# Side-chain swaps in a minibinder against ADP-ribosylation/crystallin J1

The target was ADP-ribosylation/crystallin J1 from the Terrabacteria group.

Target sequence: MGEVVTLWRPTGLHELRLVAASGWRAWPPRLPDQPIFYPVLNRPYAEEIARDWNARRNTPPVGFVTEFGVRADVATRYAIQVVGAQDRHQELWVPAEELEAFNAAIVGPIRVVAHFAGSDFTGRIDPVTHLPLD

Starting binder sequence: NPELEKALADLQTLIRKTTSFELKGKQRIAIFYAERALKAKKKDPALDRKILKDGTAVIIEFLAVLAQ

Co-folded model of the target and the binder:
């Protein structure tokens, strides 16, 4: 078994349901105006985005932090992109056309490790599993 | 293309200082296409017209925002 890199991705309810429908194995194809799939290298950064963006701006207003492993020989093909503080705001930019191959390199399930409900969110989320109950 | 290289370097510096999530999203796309355009020219001089067109259009739009 080769080395695995742990990555995080903040996401909203719609994408999370598509991930669940994949059996927690794969990220859905990007929309035509979304040329980049960008997981992040720091969990606190994913939490910033889920709390401050997804929970405030998504419809419905809820954010989730996901965690997944990717084979190191695939993950290291993508340069680390720094979009803020050097040690915190690190991303990988996977071109949309490469996402299917990237998904095939995911090791184990995509897991939900945190959630953040916006003040207007009316759904139910399991506080232990972080999964939507509805 | 020295203009594209300069625009890329400027965007890479700017994105690190940008706090708006929405603006940062546009900057990601601009940087992404600029990097692809530079790689395509270096690797294969017969350019992929779609990649070059998409990258140029995004960079031009972003430069217009910077000019304001």
């Amino acid at each position: 078994m080769g080395e695995v890199v742990t990555l995080w991705r903040p996401t909203g309810l719609h994408e999370l349901r598509l991930v669940a429908a994949s059996g927690w194995r794969a990220w859905p194809p990007r929309l035509p105006d979304q040329p980049i799939f960008y997981p992040v290298l720091n969990r606190p950064y994913a939490e910033e985005i889920a709390r401050d963006w997804n929970a405030r701006r998504n419809t419905p207003p809820v954010g989730f932090v996901t965690e997944f492993g990717v084979r190191a020989d695939v993950a290291t093909r993508y340069a680390i992109q720094v979009v803020g503080a050097q040690d915190r705001h690190q991303e990988l930019w996977v071109p949309a056309e490469e996402l299917e191959a990237f998904n095939a390199a995911i090791v184990g399930p995509i897991r939900v490790v945190a959630h953040f409900a916006g003040s207007d969110f009316t759904g139910r989320i399991d506080p232990v599993t972080h999964l939507p109950l509805d | 293309n020295p203009e594209l290289e300069k625009a890329l370097a400027d965007l890479q510096t700017l994105i690190r200082k940008t706090t708006s999530f929405e603006l940062k999203g546009k900057q990601r796309i601009a940087i992404f296409y600029a990097e692809r355009a530079l790689k395509a020219k270096k690797k294969d001089p017969a350019l992929d017209r779609k990649i070059l067109k998409d990258g140029t259009a995004v960079i031009i739009e972003f430069l217009a925002v910077l000019a304001q």

Every structure and every effect on binding reported here was computed, and none was measured.

## R16→K

R16→K appeared to have no effect on predicted binding. In the binder's first helix, arginine lay against target V82 and G84, and lysine did the same. Both are long, flexible and positive, which probably made them interchangeable beside this loop. The starting sequence remained the working design.

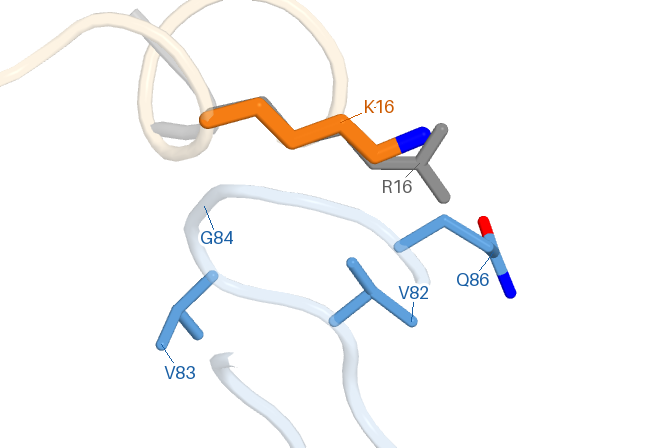
R16→K, with the old side chain in gray, the new one in orange, and target V82, V83, G84 and Q86 in blue. Only one of the repeated predictions is pictured each time, with dashes for its possible hydrogen bonds; the description keeps to bonds found in a majority of the models.

## R28→P

The R28→P mutant was predicted to associate far less readily than the working design. From the second helix, R28 had rested against target Y38 and W93, hydrogen-bonded to Y45 and formed a salt bridge with E91. The mutant could not be placed reliably on the target. Proline lacks arginine's reach and charge, and may also have distorted the helix.

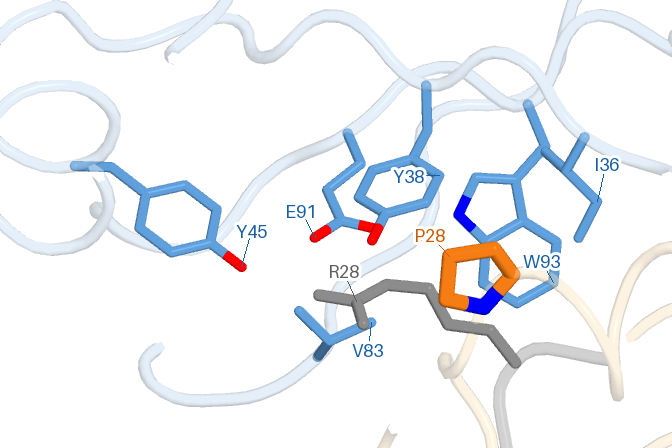
R28→P overlaid on the earlier pose, with target Y38, Y45, E91 and W93.

## D54→E

What D54→E did, basically, was leave modelled binding as it was. Neither acid kept a lasting contact with the target from this third-helix position, so the extra length seemingly had nothing to reach. D54 stayed.

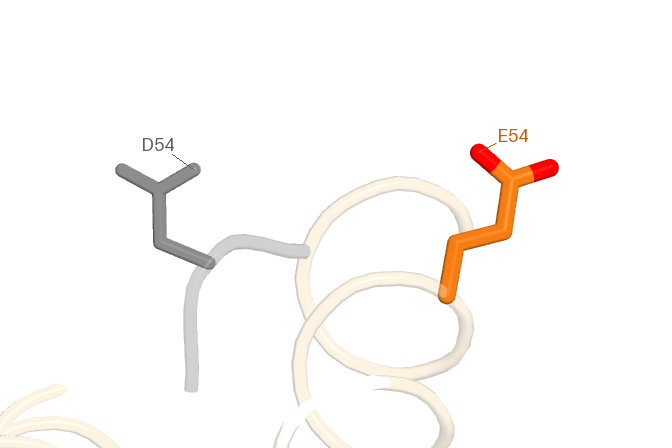
D54→E, with the old binder overlaid on the new pose and no target residue close enough to draw.

## I31→F

After I31→F, the binder was expected to bind far more loosely. Either side chain met target W93 from the second helix, but the mutant lost the hydrogen bond between binder E35 and target Q81. The larger ring may have fitted poorly against W93 and disturbed the neighbouring helical turn. I31 was kept.

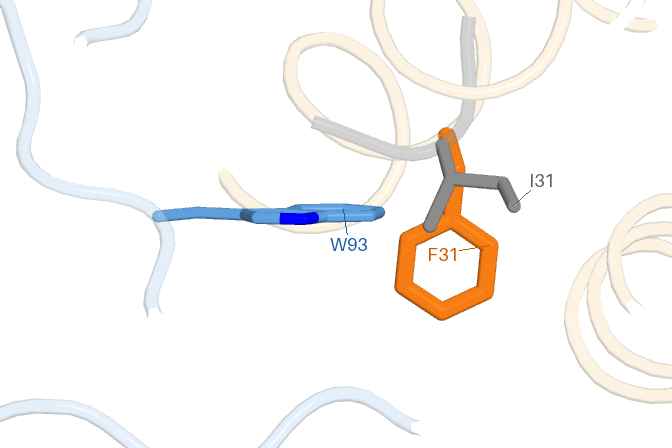
I31→F beside target W93.

## R16→K and E35→Q

Together, R16→K and E35→Q appeared to improve predicted binding. K16 retained the contacts with target V82 and G84, and Q35, in the second helix, hydrogen-bonded to target Q81 as glutamate had. Since R16→K alone had been neutral, the gain probably came from E35→Q, although the unchanged contacts did not explain it. An uncharged amide may better suit a target surface bearing E91 and E97. Both swaps entered the working design.

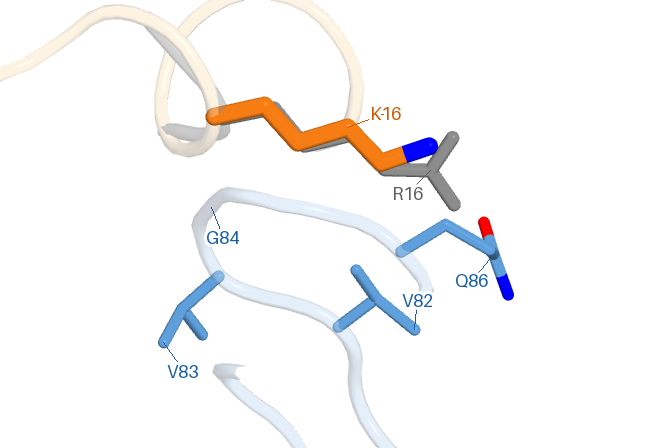
The R16→K swap of this pair, with target V82, V83, G84 and Q86.

## E22→L and F32→I

The mutant carrying E22→L and F32→I, both in the second helix, was computed to associate far less readily than the working design. Position 22 traded its salt bridge to target R57 for nonpolar contact with W53. F32 had covered target P35, I36, W93 and P95, whereas the smaller isoleucine no longer reached P35. Elsewhere, binder I15 gained contact with target W93, and binder Q35 lost its hydrogen bond to target Q81. Either swap could have been responsible, and neither was kept.

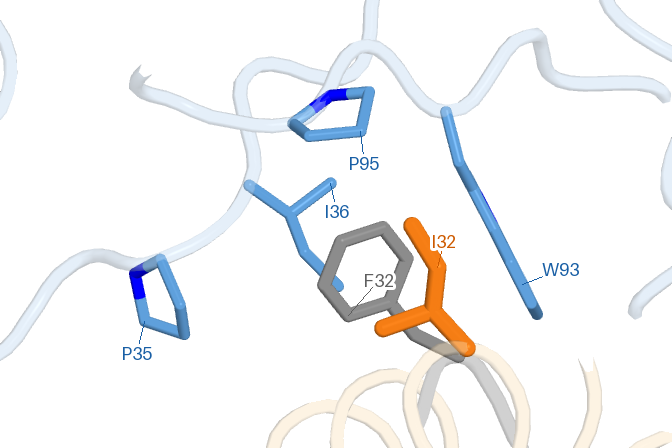
The F32→I swap of this pair, with target P35, I36, W93 and P95.

## Q12→E

Q12→E essentially left predicted binding unchanged. This first-helix position had no persistent partner on the target as either amide or acid, which may be why the added charge mattered little. Q12 stayed.

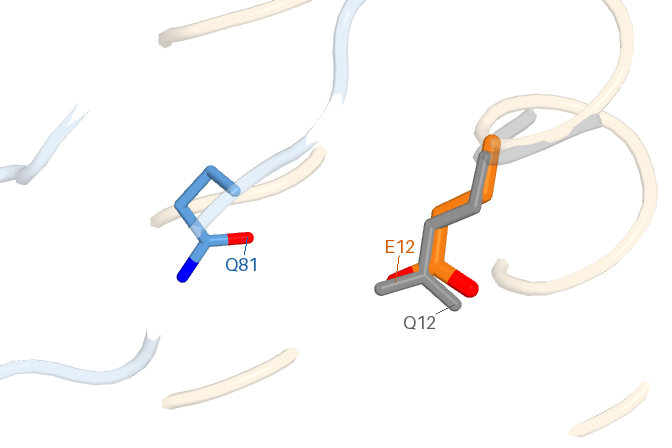
Q12→E with target Q81.

## R28→W

After R28→W, modelled binding was far looser. In the working design, arginine lay against target Y38 and W93 while pairing with E91. Tryptophan offers a broad surface for aromatic neighbours but cannot form that salt bridge. No dependable bound arrangement emerged, so its contacts were unknown, and the swap was dropped.

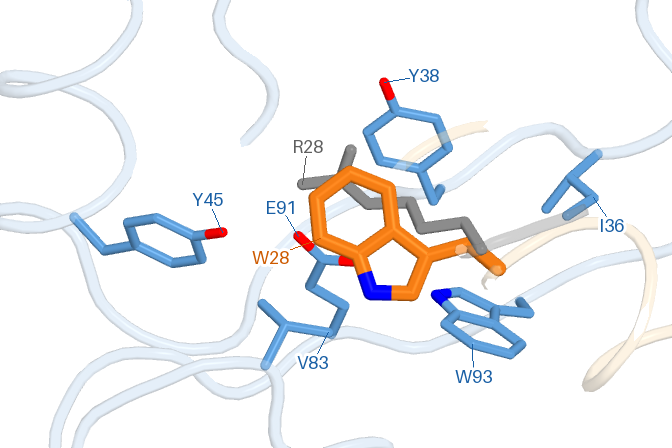
R28→W superimposed on the earlier pose, with target Y38, Y45, E91 and W93.

## L63→K

L63→K appeared to strengthen computed binding. Neither residue steadily touched the target from the third helix, so the contacts offered no explanation. Lysine might have suited the binder's surface better, or made its overall charge more favorable near the target's acidic residues. K63 joined the working design.

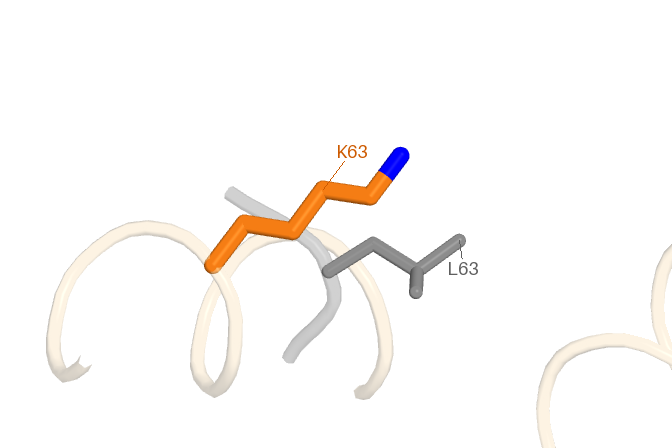
L63→K, with the old binder superimposed on the new pose and no target residue in range.

## K16→Y

The K16→Y mutant was predicted to associate less readily than the working design. Lysine had lain against target V82 and G84, while tyrosine met V82 and V83. A rigid ring perhaps followed the loop backbone at G84 less well than a flexible chain, and it also removed a positive charge. K16 stayed.

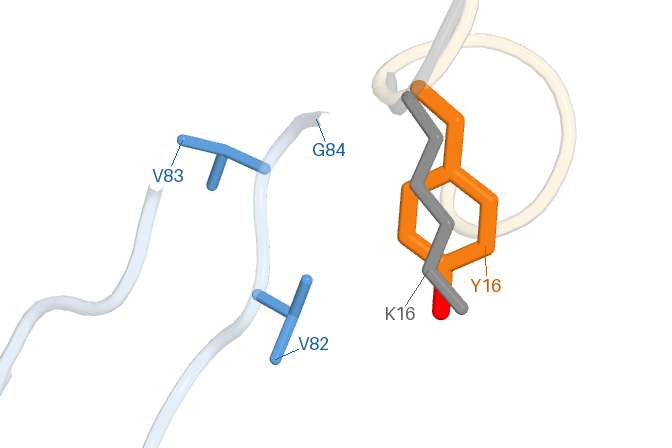
K16→Y beside target V82, V83 and G84.

## I15→W

What I15→W did was sharply reduce predicted binding. Isoleucine, in the first helix, had touched target V83. Tryptophan reached W93 as well, and binder R28 picked up target I36, but binder K16 lost its hold on target V82 and G84. The bulky ring may have pushed the helix away from that loop, at a cost the new contacts did not repay. The swap was dropped.

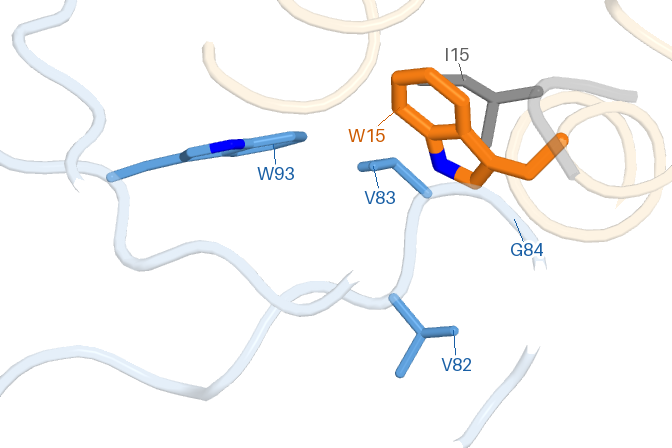
I15→W with target V82, V83, G84 and W93.

## R28→F

After R28→F, the binder was expected to hold the target far more loosely. Arginine had hydrogen-bonded to target Y38, leaned on Y38 and W93, and paired with E91, whereas the mutant's placement was uncertain. Taken with the proline and tryptophan results, this suggested that the site needed charge and hydrogen bonding as well as bulk. R28 was retained.

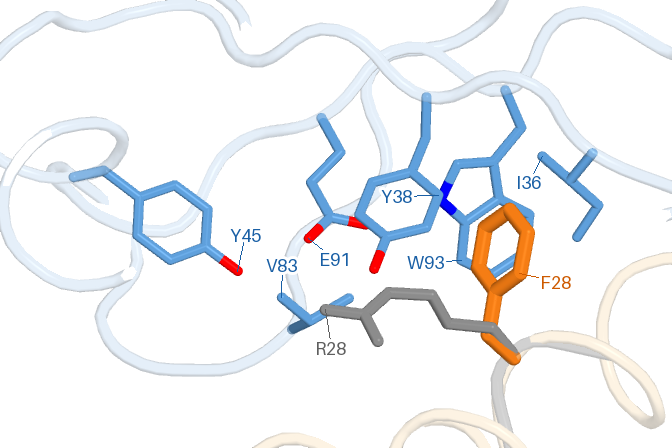
R28→F overlaid on the earlier pose, with target Y38, Y45, E91 and W93.

## F62→S

F62→S appeared to improve modelled binding. Position 62, in the third helix, had no stable target contact before or after, although binder E22 now settled against target W53. Removing a large hydrophobic ring may have adjusted how the helices sat together, but any such effect was indirect and the cause remained unclear. S62 was carried forward.

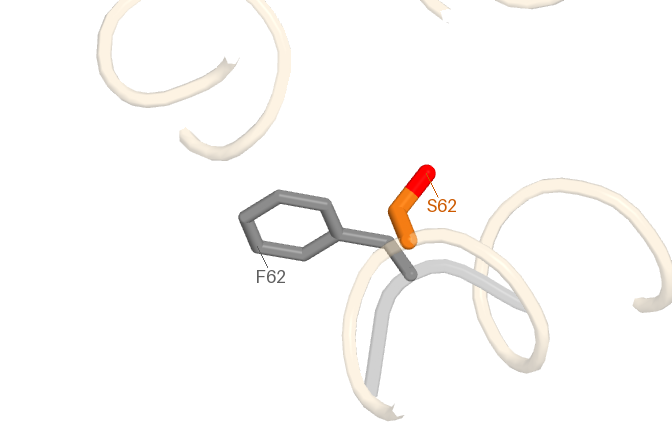
F62→S, with no target residue near enough to show.

## K16→Y and E22→L

With K16→Y and E22→L, the binder was computed to associate less readily than the working design. Y16 kept target V82 but lost G84. L22 still met target W53 but could not pair with R57, while binder R28 added packing against target E91. K16→Y had already been unfavorable alone, so the leucine's share could not be established. Neither swap was kept.

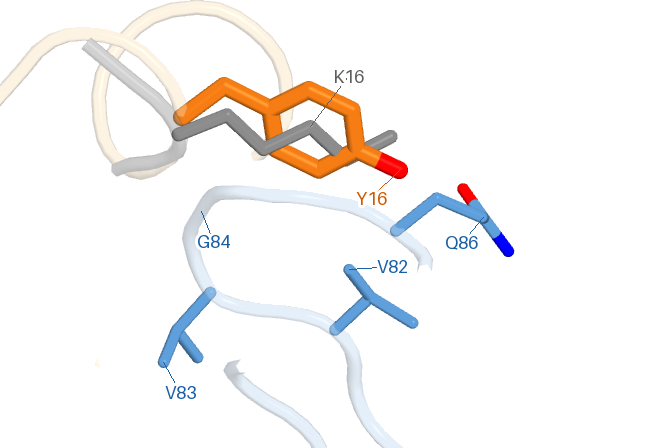
The K16→Y swap of this pair, with target V82, V83, G84 and Q86.

## K16→F

The basic effect of K16→F was to reduce predicted binding. Like the lone tyrosine swap, it kept target V82 and exchanged G84 for V83. The similar result without a hydroxyl pointed to the ring, or the missing charge, as the likely problem. K16 stayed.

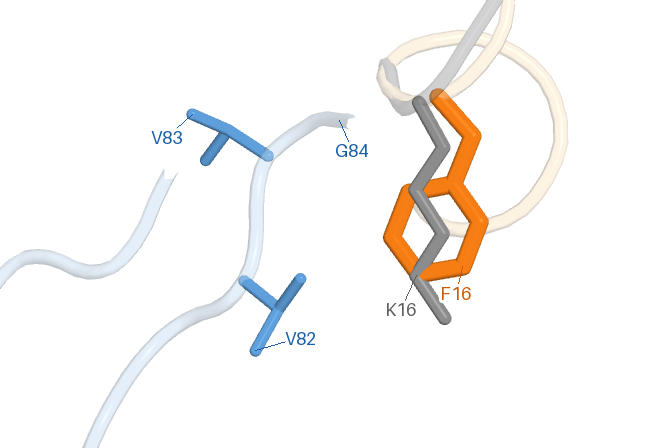
K16→F beside target V82, V83 and G84.

## A37→S

After A37→S, the binder was expected to bind as before. Although it lay in the second helix, which supplied much of the interface, neither small side chain consistently reached the target. The working design kept A37.

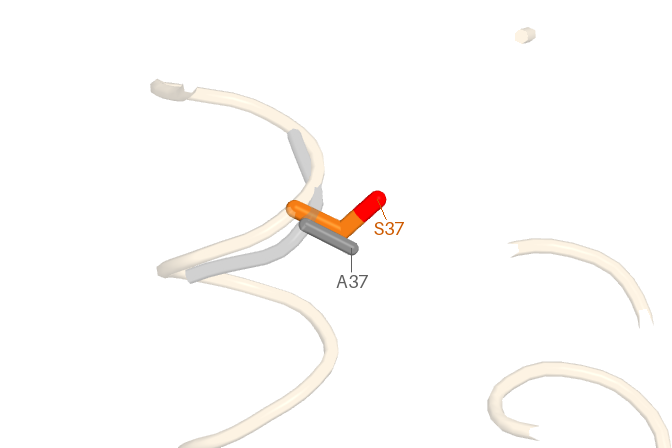
A37→S, with no target residue close enough to draw.

## I15→V

I15→V appeared to make no difference to predicted binding. Valine preserved isoleucine's contact with target V83. A compact, branched hydrophobic residue therefore seemed sufficient where tryptophan had been disruptive. I15 was retained.

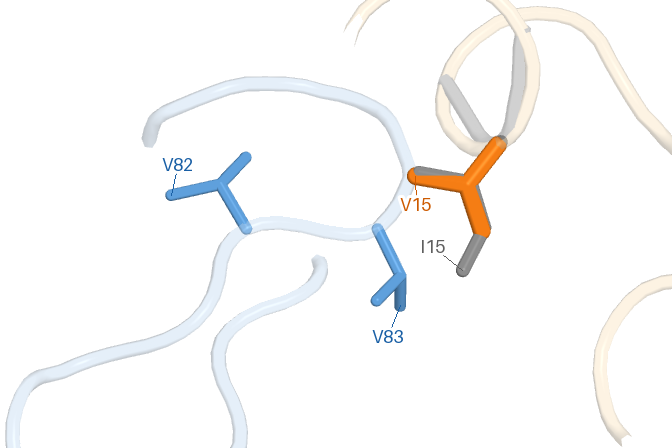
I15→V beside target V82 and V83.

## The final design

The best-ranked design carried R16→K, E35→Q, F62→S and L63→K. Its predicted binding was far better than that of the start, and its interface was modelled with confidence.

Final binder sequence: NPELEKALADLQTLIKKTTSFELKGKQRIAIFYAQRALKAKKKDPALDRKILKDGTAVIIESKAVLAQ

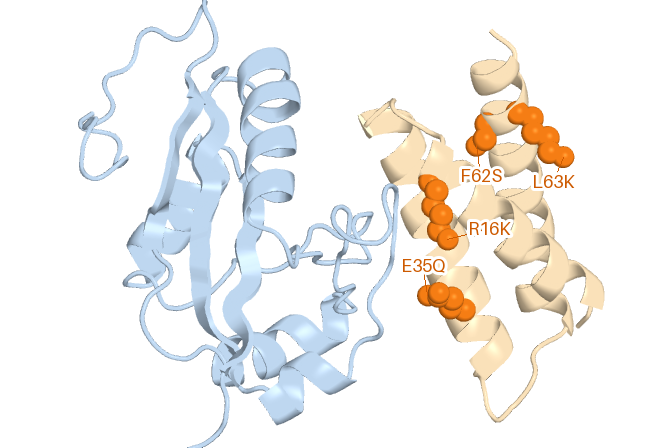
The whole final complex, with the target in pale blue, the binder in pale orange, and side chains that differ from the start as orange spheres.

## What this target wants from a binder

The predictions favored an interface carried mainly by the binder's second helix. Arginine at 28 combined contact with target Y38 and W93, a hydrogen bond to Y38 and a salt bridge to E91. Nearby, isoleucine suited position 31 against target W93, and F32 spanned target P35, I36, W93 and P95. At 35, neutral glutamine seemed the better partner for target Q81.

Binder E22 met target W53 and R57. Both mutants that replaced it fared worse, one also lacking F32, but neither residue was changed alone. Other contacts were never varied: binder F21 with target I49 and W53, binder K24 with the backbone of target V83, binder I29 and Y33 with target P35, and binder R36 with target E97.

Along the target's V82–G84 loop, the predictions favored isoleucine or valine at binder position 15 and a flexible, positive lysine or arginine at 16. Away from the interface, they preferred serine at 62 and lysine at 63 to the original hydrophobic residues. They argued against proline or an aromatic ring at 28, and against aromatic rings at 15, 16 and 31, even where the larger side chain kept or added contacts.